Client: The target is a DUF2492 family protein from Bacteroidota, possibly just one domain of it: MNQLHIHEVLRMMQETQKSYLNKTDFMADIQQRFGAETHFYACSNNDMDASAAFDFLIRKGKIGINPQEVIAIDPQMTLCDDEHPHEHEENN

My starting binder is a nanobody, numbered sequentially rather than by an antibody scheme: DVQLQASGGGSVQAGGSLRLSCVASQNISNFFAVGWYRQVPGSQRERVALIDNGRTKYAGSVEGRFTISRDNAKNSIYLQMNNLKPEDSAVYYCRALGDDNYWGQGTQVTVSS

Modelled complex:
């Protein structure tokens, strides 16, 4: 069983500046990069496939449609783990 | 596989109002985002209004004058357009974003001075 914290998806998207046209595009890329049998977890949901991970990230406002008409990380998102990104505090 | 039918366009004098409707052939609750876009000849399609997971966003040129809404029970997306200006003249398209993305056919809005 391969299970990763959902923040690994967000980290990948930040580091590679990845964006997607739609949910199917997201799911295909996640399965290719992390493996088709990999599931994801977060504090509020302990088991998600790629489809559920998409819905979770949209619902939590971590990803959405940007002005370029692609699905990308919300520029004001914060991670929900012990090691938070410092985007707001270090954006000097 | 999903069809979007936009209607409600027409000709109106500046300062007037129109309400656009867009009816989907399938349940729109399956789309995480819905919106209205417009295009004048020779330009690219521009986003006018969007509902993205319950959050509404507007182009600056229409904010305060246009209101997007959706009615999942009627599989419909609406754009209420008030205080119309000649620069609002365009073909208006609805869009739905989900597993795949879809465009409506468009409806012409013409605003006279």
């Amino acid at each position: 069983m391969n299970q990763l914290h959902i923040h690994e998806v967000l980290r990948m998207m930040q580091e590679t500046q990845k964006s997607y046209l739609n949910k199917t595009d997201f799911m295909a890329d996640i399965q290719q990069r992390f493996g088709a049998e990999t599931h994801f977890y977060a504090c509020s949901n302990n088991d998600m496939d790629a489809s559920a991970a998409f819905d979770f990230l949209i619902r939590k406002g971590k990803i959405g449609i940007n002005p370029q008409e692609v699905i990308a990380i919300d520029p004001q998102m914060t991670l929900c783990d012990d090691e938070h990104p410092h985007e707001h505090e270090e954006n000097n | 596989d999903v069809q979007l039918q936009a209607s409600g366009g027409g000709s109106v004098q500046a300062g007037g109002s129109l309400r656009l409707s867009c009816v989907a052939s399938q349940n729109i609750s399956n789309f995480f985002a819905v919106g209205w876009y417009r295009q004048v000849p020779g330009s690219q399609r521009e986003r006018v209004a969007l509902i993205d997971n319950g959050r509404t966003k507007y182009a600056g040129s229409v904010e305060g004058r246009f209101t997007i809404s959706r009615d999942n029970a009627k599989n419909s997306i609406y754009l209420q357009m008030n205080n119309l200006k000649p620069e609002d003249s365009a073909v208006y398209y609805c869009r739905a974003l989900g597993d795949d993305n879809y465009w409506g056919q468009g409806t012409q809005v013409t605003v006279s001075s």

Where does it sit?

Consultant: On a site made of target helices around Lys23 and Thr24 and from Phe54 to Lys60, the adjoining loop residues Leu21 and Asn22, and strand residues including Ile65, Glu69 and Ile71. All structures and binding effects here are predictions, with no binder made or tested.

The binder's Phe32 rests against target Phe54, Ile58, Ile65 and Ile71. Its Arg47 and Arg95 form salt bridges with target Glu69, which also accepts a hydrogen bond from binder Tyr37. CDR3 hydrogen-bonds along the target stretch from Leu21 to Thr24.

Client: What does L50R/L97A, in CDR2 and CDR3, do?

Consultant: The predicted effect is negative. Both leucines pack against target Ile65. Arg50 keeps that contact, but Ala97 hardly reaches it. Binder Asp52 also loses its hydrogen bond to the Ile65 backbone, while Asp100 gains one to target Asn22. Poorer nonpolar cover for Ile65 may be the cost, though neither mutation can be blamed alone.

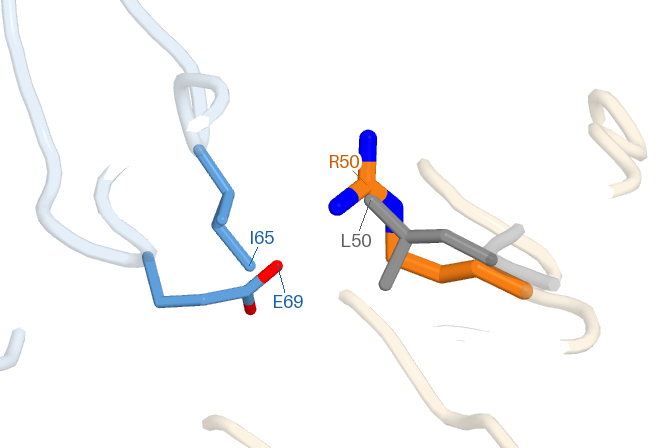
L50R near target Ile65 and Glu69, with the old side chain in gray, the new one in orange and target residues in blue. Throughout, dashed lines are the polar contacts of just the one model drawn; only those that persist from model to model count as bonds in the text.

Client: How about F32L in CDR1?

Consultant: It is predicted to be severely damaging. Phenylalanine spans the target's hydrophobic patch of Phe54, Ile58, Ile65 and Ile71, whereas the leucine variant has no reliable docked position. Being nonpolar is apparently not enough without the broad ring.

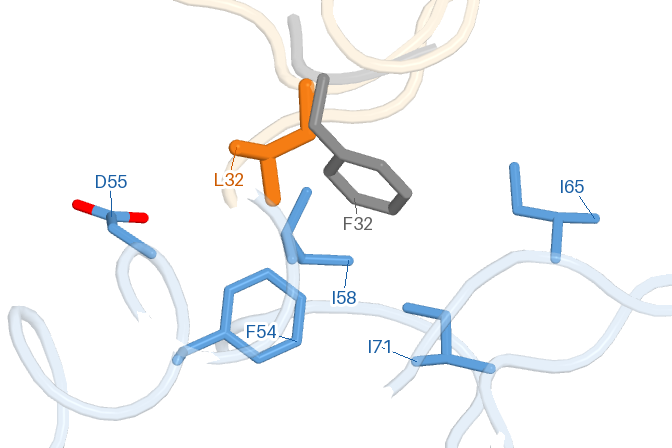
F32L with target Phe54, Asp55, Ile58, Ile65 and Ile71.

Client: And D99L/D100N in CDR3?

Consultant: That variant ranks far worse. Asp99 hydrogen-bonds to target Thr24 through its backbone, and Asp100 only grazes target Asn22 and Thr24. With both replaced, no dependable complex emerges. Losing the negative charges may matter, but the mutations cannot be separated.

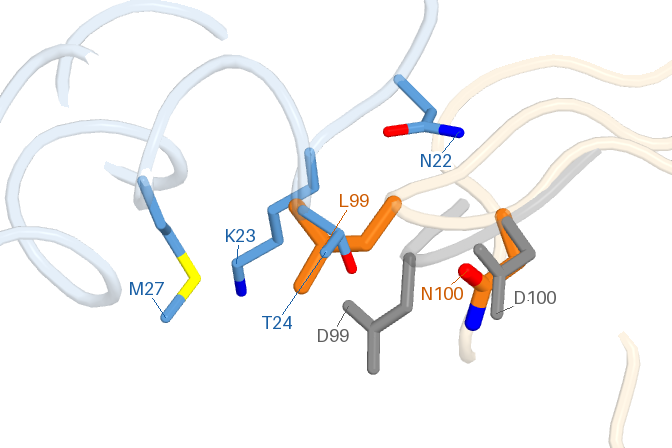
D99L/D100N laid onto the earlier design's pose, beside target Asn22, Lys23, Thr24 and Met27.

Client: What about D99Y/D100W at the same positions?

Consultant: Predicted binding is sharply reduced. Again the variant cannot be placed with confidence, so nothing can be said about where the rings go. The loop's backbone pairing with target Thr24 may depend on polar residues here, which bulky aromatics would replace poorly.

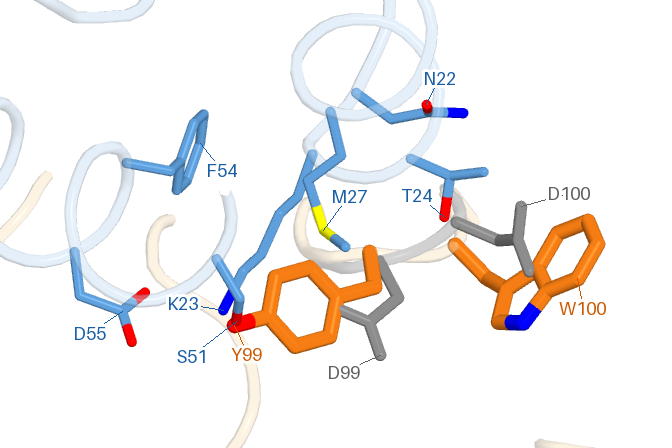
D99Y/D100W laid onto the earlier design's pose, near target Asn22, Lys23, Thr24 and Phe54.

Client: What happens with V34L/D52L, in CDR1 and CDR2?

Consultant: The predicted effect is positive, and this becomes the working design. Position 34 has no consistent target contact with either residue. Asp52's hydrogen bond to the target Ile65 backbone gives way to Leu52 packing against target Ile58, and binder Arg47 now bonds to that backbone instead. Binder Leu97 and Asp100 pick up contacts with target Asn22, while Asn53 loses its bond to the Ile58 backbone. A leucine plausibly suits this greasy surface better than an acid, but the credit belongs to the pair.

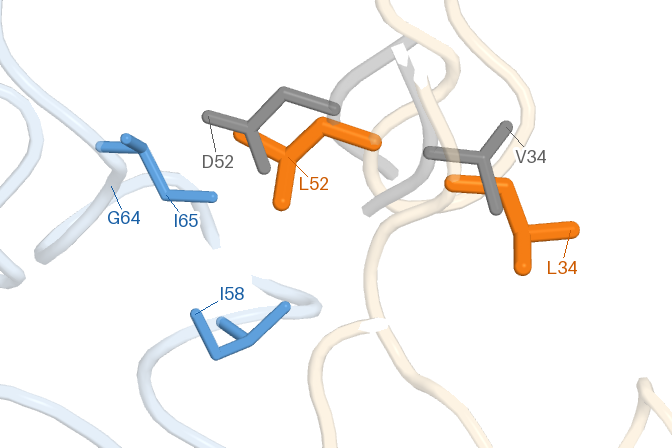
V34L/D52L with target Ile58, Gly64 and Ile65.

Client: On that background, how does F32V fare?

Consultant: It ranks worse. Phe32 now touches target Phe54, Ile58 and Ile71, and valine retains only Phe54. Binder Leu97 gains contact with Ile71 and Asn53 with target Arg59, but these seem not to make up for the ring.

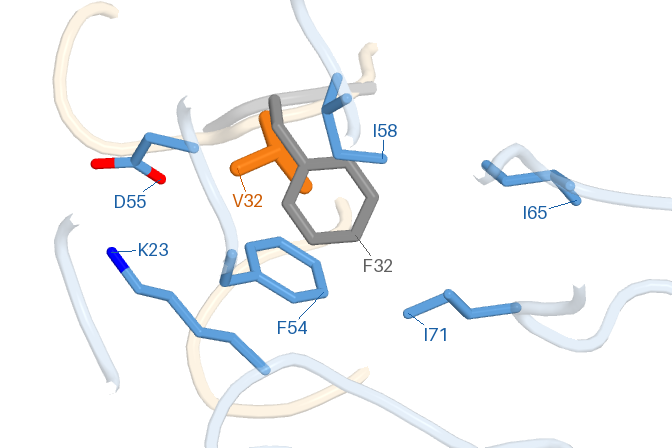
F32V with target Phe54, Ile58, Ile65 and Ile71.

Client: And F32S?

Consultant: Predicted binding is reduced. Serine merely brushes target Phe54 and Asp55, and binder Leu97 and Asn53 gain the same contacts as with valine. A small polar side chain probably leaves the hydrophobic patch poorly covered.

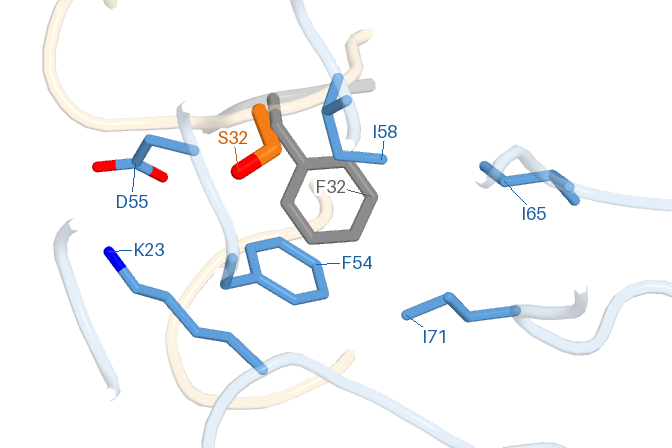
F32S with target Phe54, Asp55, Ile58 and Ile71.

Client: What does N101L do in CDR3?

Consultant: The predicted effect is strongly negative. Asn101 only skims target Asn22 in the working design, while leucine packs against both Leu21 and Asn22. However, binder Leu97 loses its contact with Asn22, and Arg47 loses a hydrogen bond to the target Asn66 backbone. The added packing may come at the price of how the rest of the binder sits.

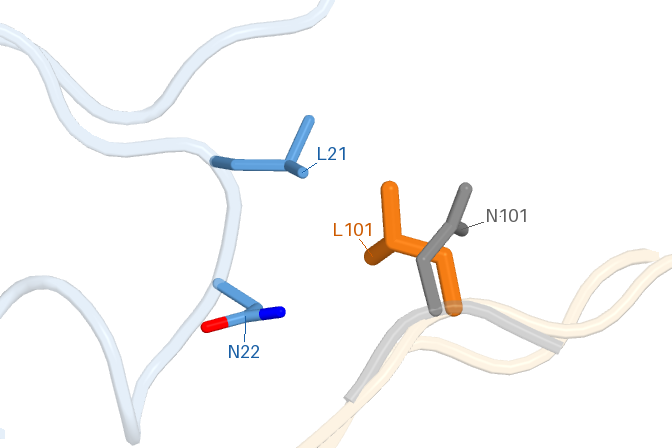
N101L with target Leu21 and Asn22.

Client: What about F32L/A33I, both in CDR1?

Consultant: The pair is predicted to be damaging. Leu32 touches target Asp55 and Ile58 but gives up Phe54 and Ile71. Ile33, like the alanine before it, makes only glancing contact. Binder Leu97 reaches Ile71, while Asn53 comes away from Ile58. Extra bulk next door does not appear to replace the aromatic ring.

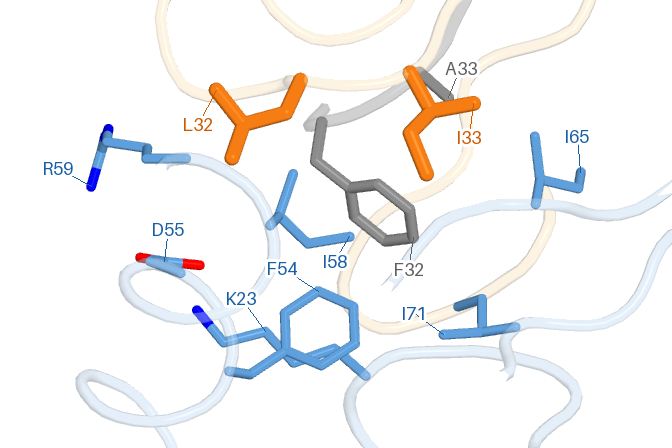
F32L/A33I with target Phe54, Asp55, Ile58, Ile65 and Ile71.

Client: How does N53G in CDR2 come out?

Consultant: Predicted binding is improved, so Gly53 joins the working design. Asn53 packs against target Ile58 and hydrogen-bonds to the Arg59 backbone. Glycine keeps only a faint contact with Ile58, but binder Arg55 takes over the bond to Arg59. Binder Arg47 loses its bond to the target Asn66 backbone. Glycine may give CDR2 the room or flexibility to bring Arg55 against the helix end.

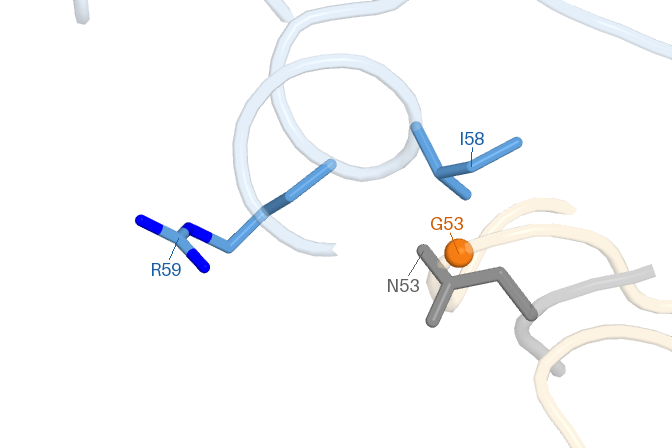
N53G with target Ile58 and Arg59.

Client: And G98P in CDR3?

Consultant: It ranks much worse. Gly98 forms a backbone-to-backbone hydrogen bond with target Lys23, whereas proline loses it and just grazes Asn22. Binder Asp99's backbone bond to target Thr24 goes too, as does Leu50's packing on target Ile65. Proline's ring restricts the backbone and removes its NH, which probably spoils this close approach.

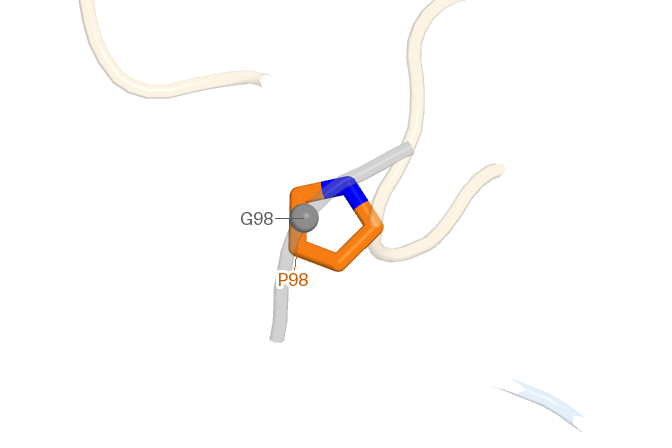
G98P, with no target residue near enough to be drawn.

Client: What about N101D?

Consultant: It is predicted to be tolerated, with no real change, and the working design keeps asparagine. Asn101 at this stage hydrogen-bonds to the target Leu21 backbone. Aspartate has no lasting target contact, while binder Arg47 regains its bond to the target Asn66 backbone. The Leu21 bond therefore seems dispensable, and small size and polarity may matter more here.

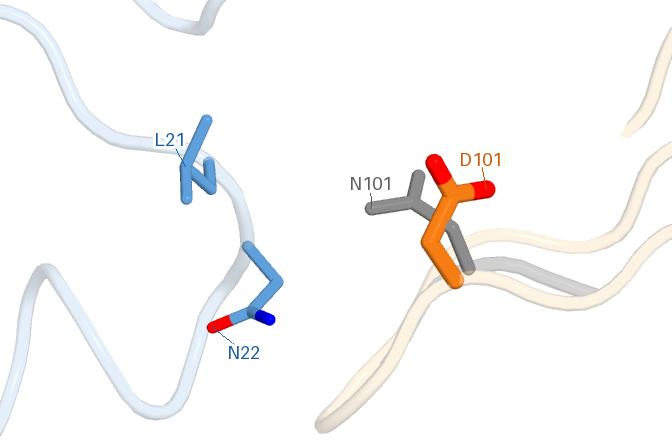
N101D with target Leu21 and Asn22.

Client: How does G98Y do?

Consultant: Predicted binding is greatly reduced. The backbone bond to target Lys23 disappears, and tyrosine scarcely touches that residue. Binder Leu52 gains contact with target Gly64, evidently too little to compensate. As with proline, the side chain seems to keep the loop from pairing with the target backbone.

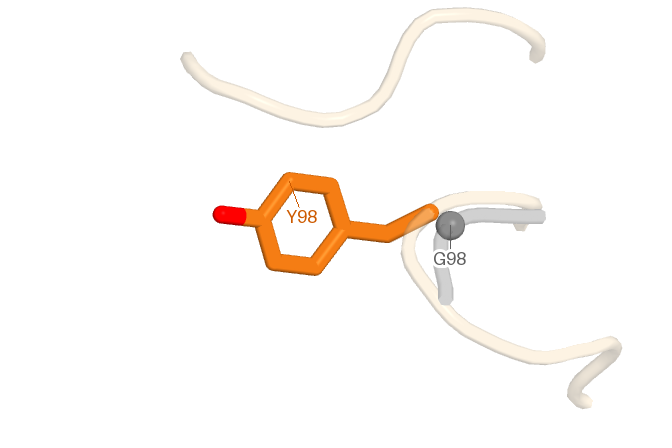
G98Y, with no target residue within drawing range.

Client: What does D99E do?

Consultant: It is predicted to be advantageous and is carried into the working design. Glutamate makes the same backbone hydrogen bonds to target Asn22 and Thr24 that aspartate makes by now, and binder Leu50 loses its packing on target Ile65. The charge is kept on a longer side chain, but the contacts do not explain the gain.

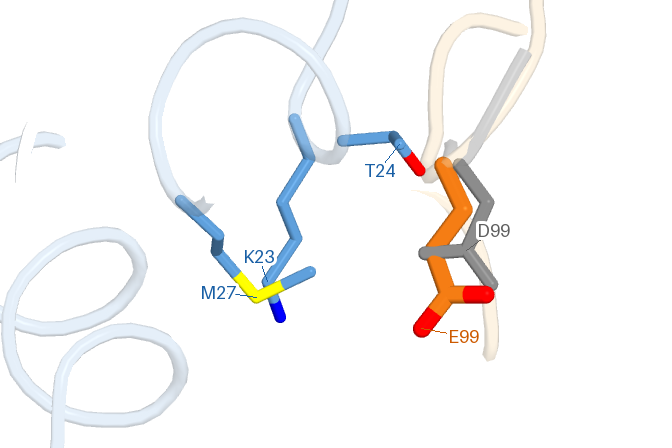
D99E with target Lys23, Thr24 and Met27.

Client: And G98E?

Consultant: This variant ranks far worse. Glutamate trades glycine's backbone bond to target Lys23 for a salt bridge with it, and lies close to the like-charged target Asp55. Binder Phe32 loses target Ile65 and Ile71, and Leu97 loses Ile65, although Leu50 and Leu52 gain Ile65 and Glu99 reaches target Met27. Repulsion may contribute, but all the substitutions here lose the backbone bond, which points to a need for glycine itself.

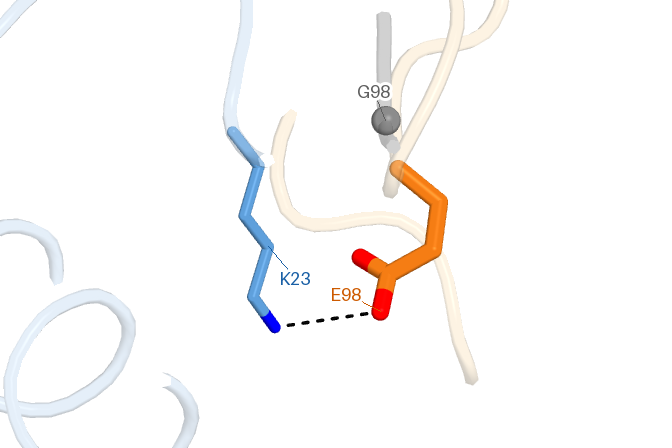
G98E with target Lys23.

Client: What about F32Y?

Consultant: Predicted binding is essentially unchanged, and Phe32 stays. Tyrosine covers the same target Phe54, Ile58, Ile65 and Ile71, missing only a contact with Lys23. This supports the idea that the aromatic ring is what counts.

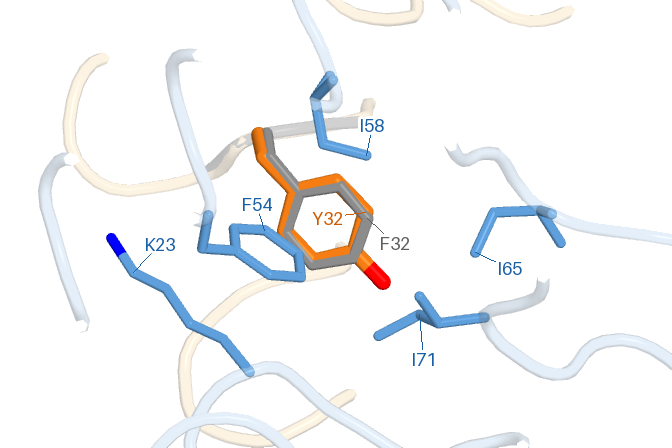
F32Y with target Lys23, Phe54, Ile58, Ile65 and Ile71.

Client: Which design is best overall?

Consultant: The one carrying V34L/D52L/N53G/D99E. It ranks far better than the start and has a confidently predicted interface: DVQLQASGGGSVQAGGSLRLSCVASQNISNFFALGWYRQVPGSQRERVALILGGRTKYAGSVEGRFTISRDNAKNSIYLQMNNLKPEDSAVYYCRALGEDNYWGQGTQVTVSS

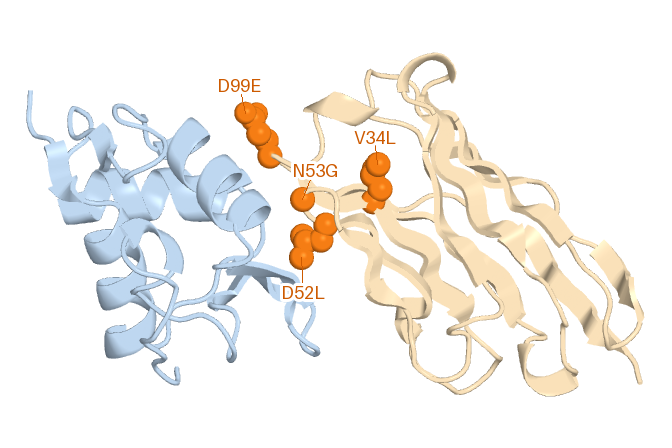
The final complex, with the target in pale blue, the binder in pale orange and the side chains that differ from the start as orange spheres.

Client: So what does this target want from a binder?

Consultant: The predictions favor an aromatic ring, phenylalanine or tyrosine, at binder position 32 over target Phe54, Ile58, Ile65 and Ile71. Beside it, Leu52 covers Ile58 and Leu97 covers Ile65, though neither is varied alone. Glycine is favored at 53, with binder Arg55 bonding to the backbone of target Ile58 and Arg59.

In CDR3, they favor glycine at 98 for backbone pairing with target Lys23, glutamate at 99 next to target Asn22 and Thr24, and a small polar residue at 101. Binder Tyr37, Arg47 and Arg95 hold target Glu69 in both the starting and final models, but no variant probes their worth.

The predictions argue against smaller, nonaromatic residues at 32, replacing Gly98, leucine at 101, and removing the acids at 99 and 100 together. A new salt bridge or extra packing is not expected to help if it displaces the contacts around it.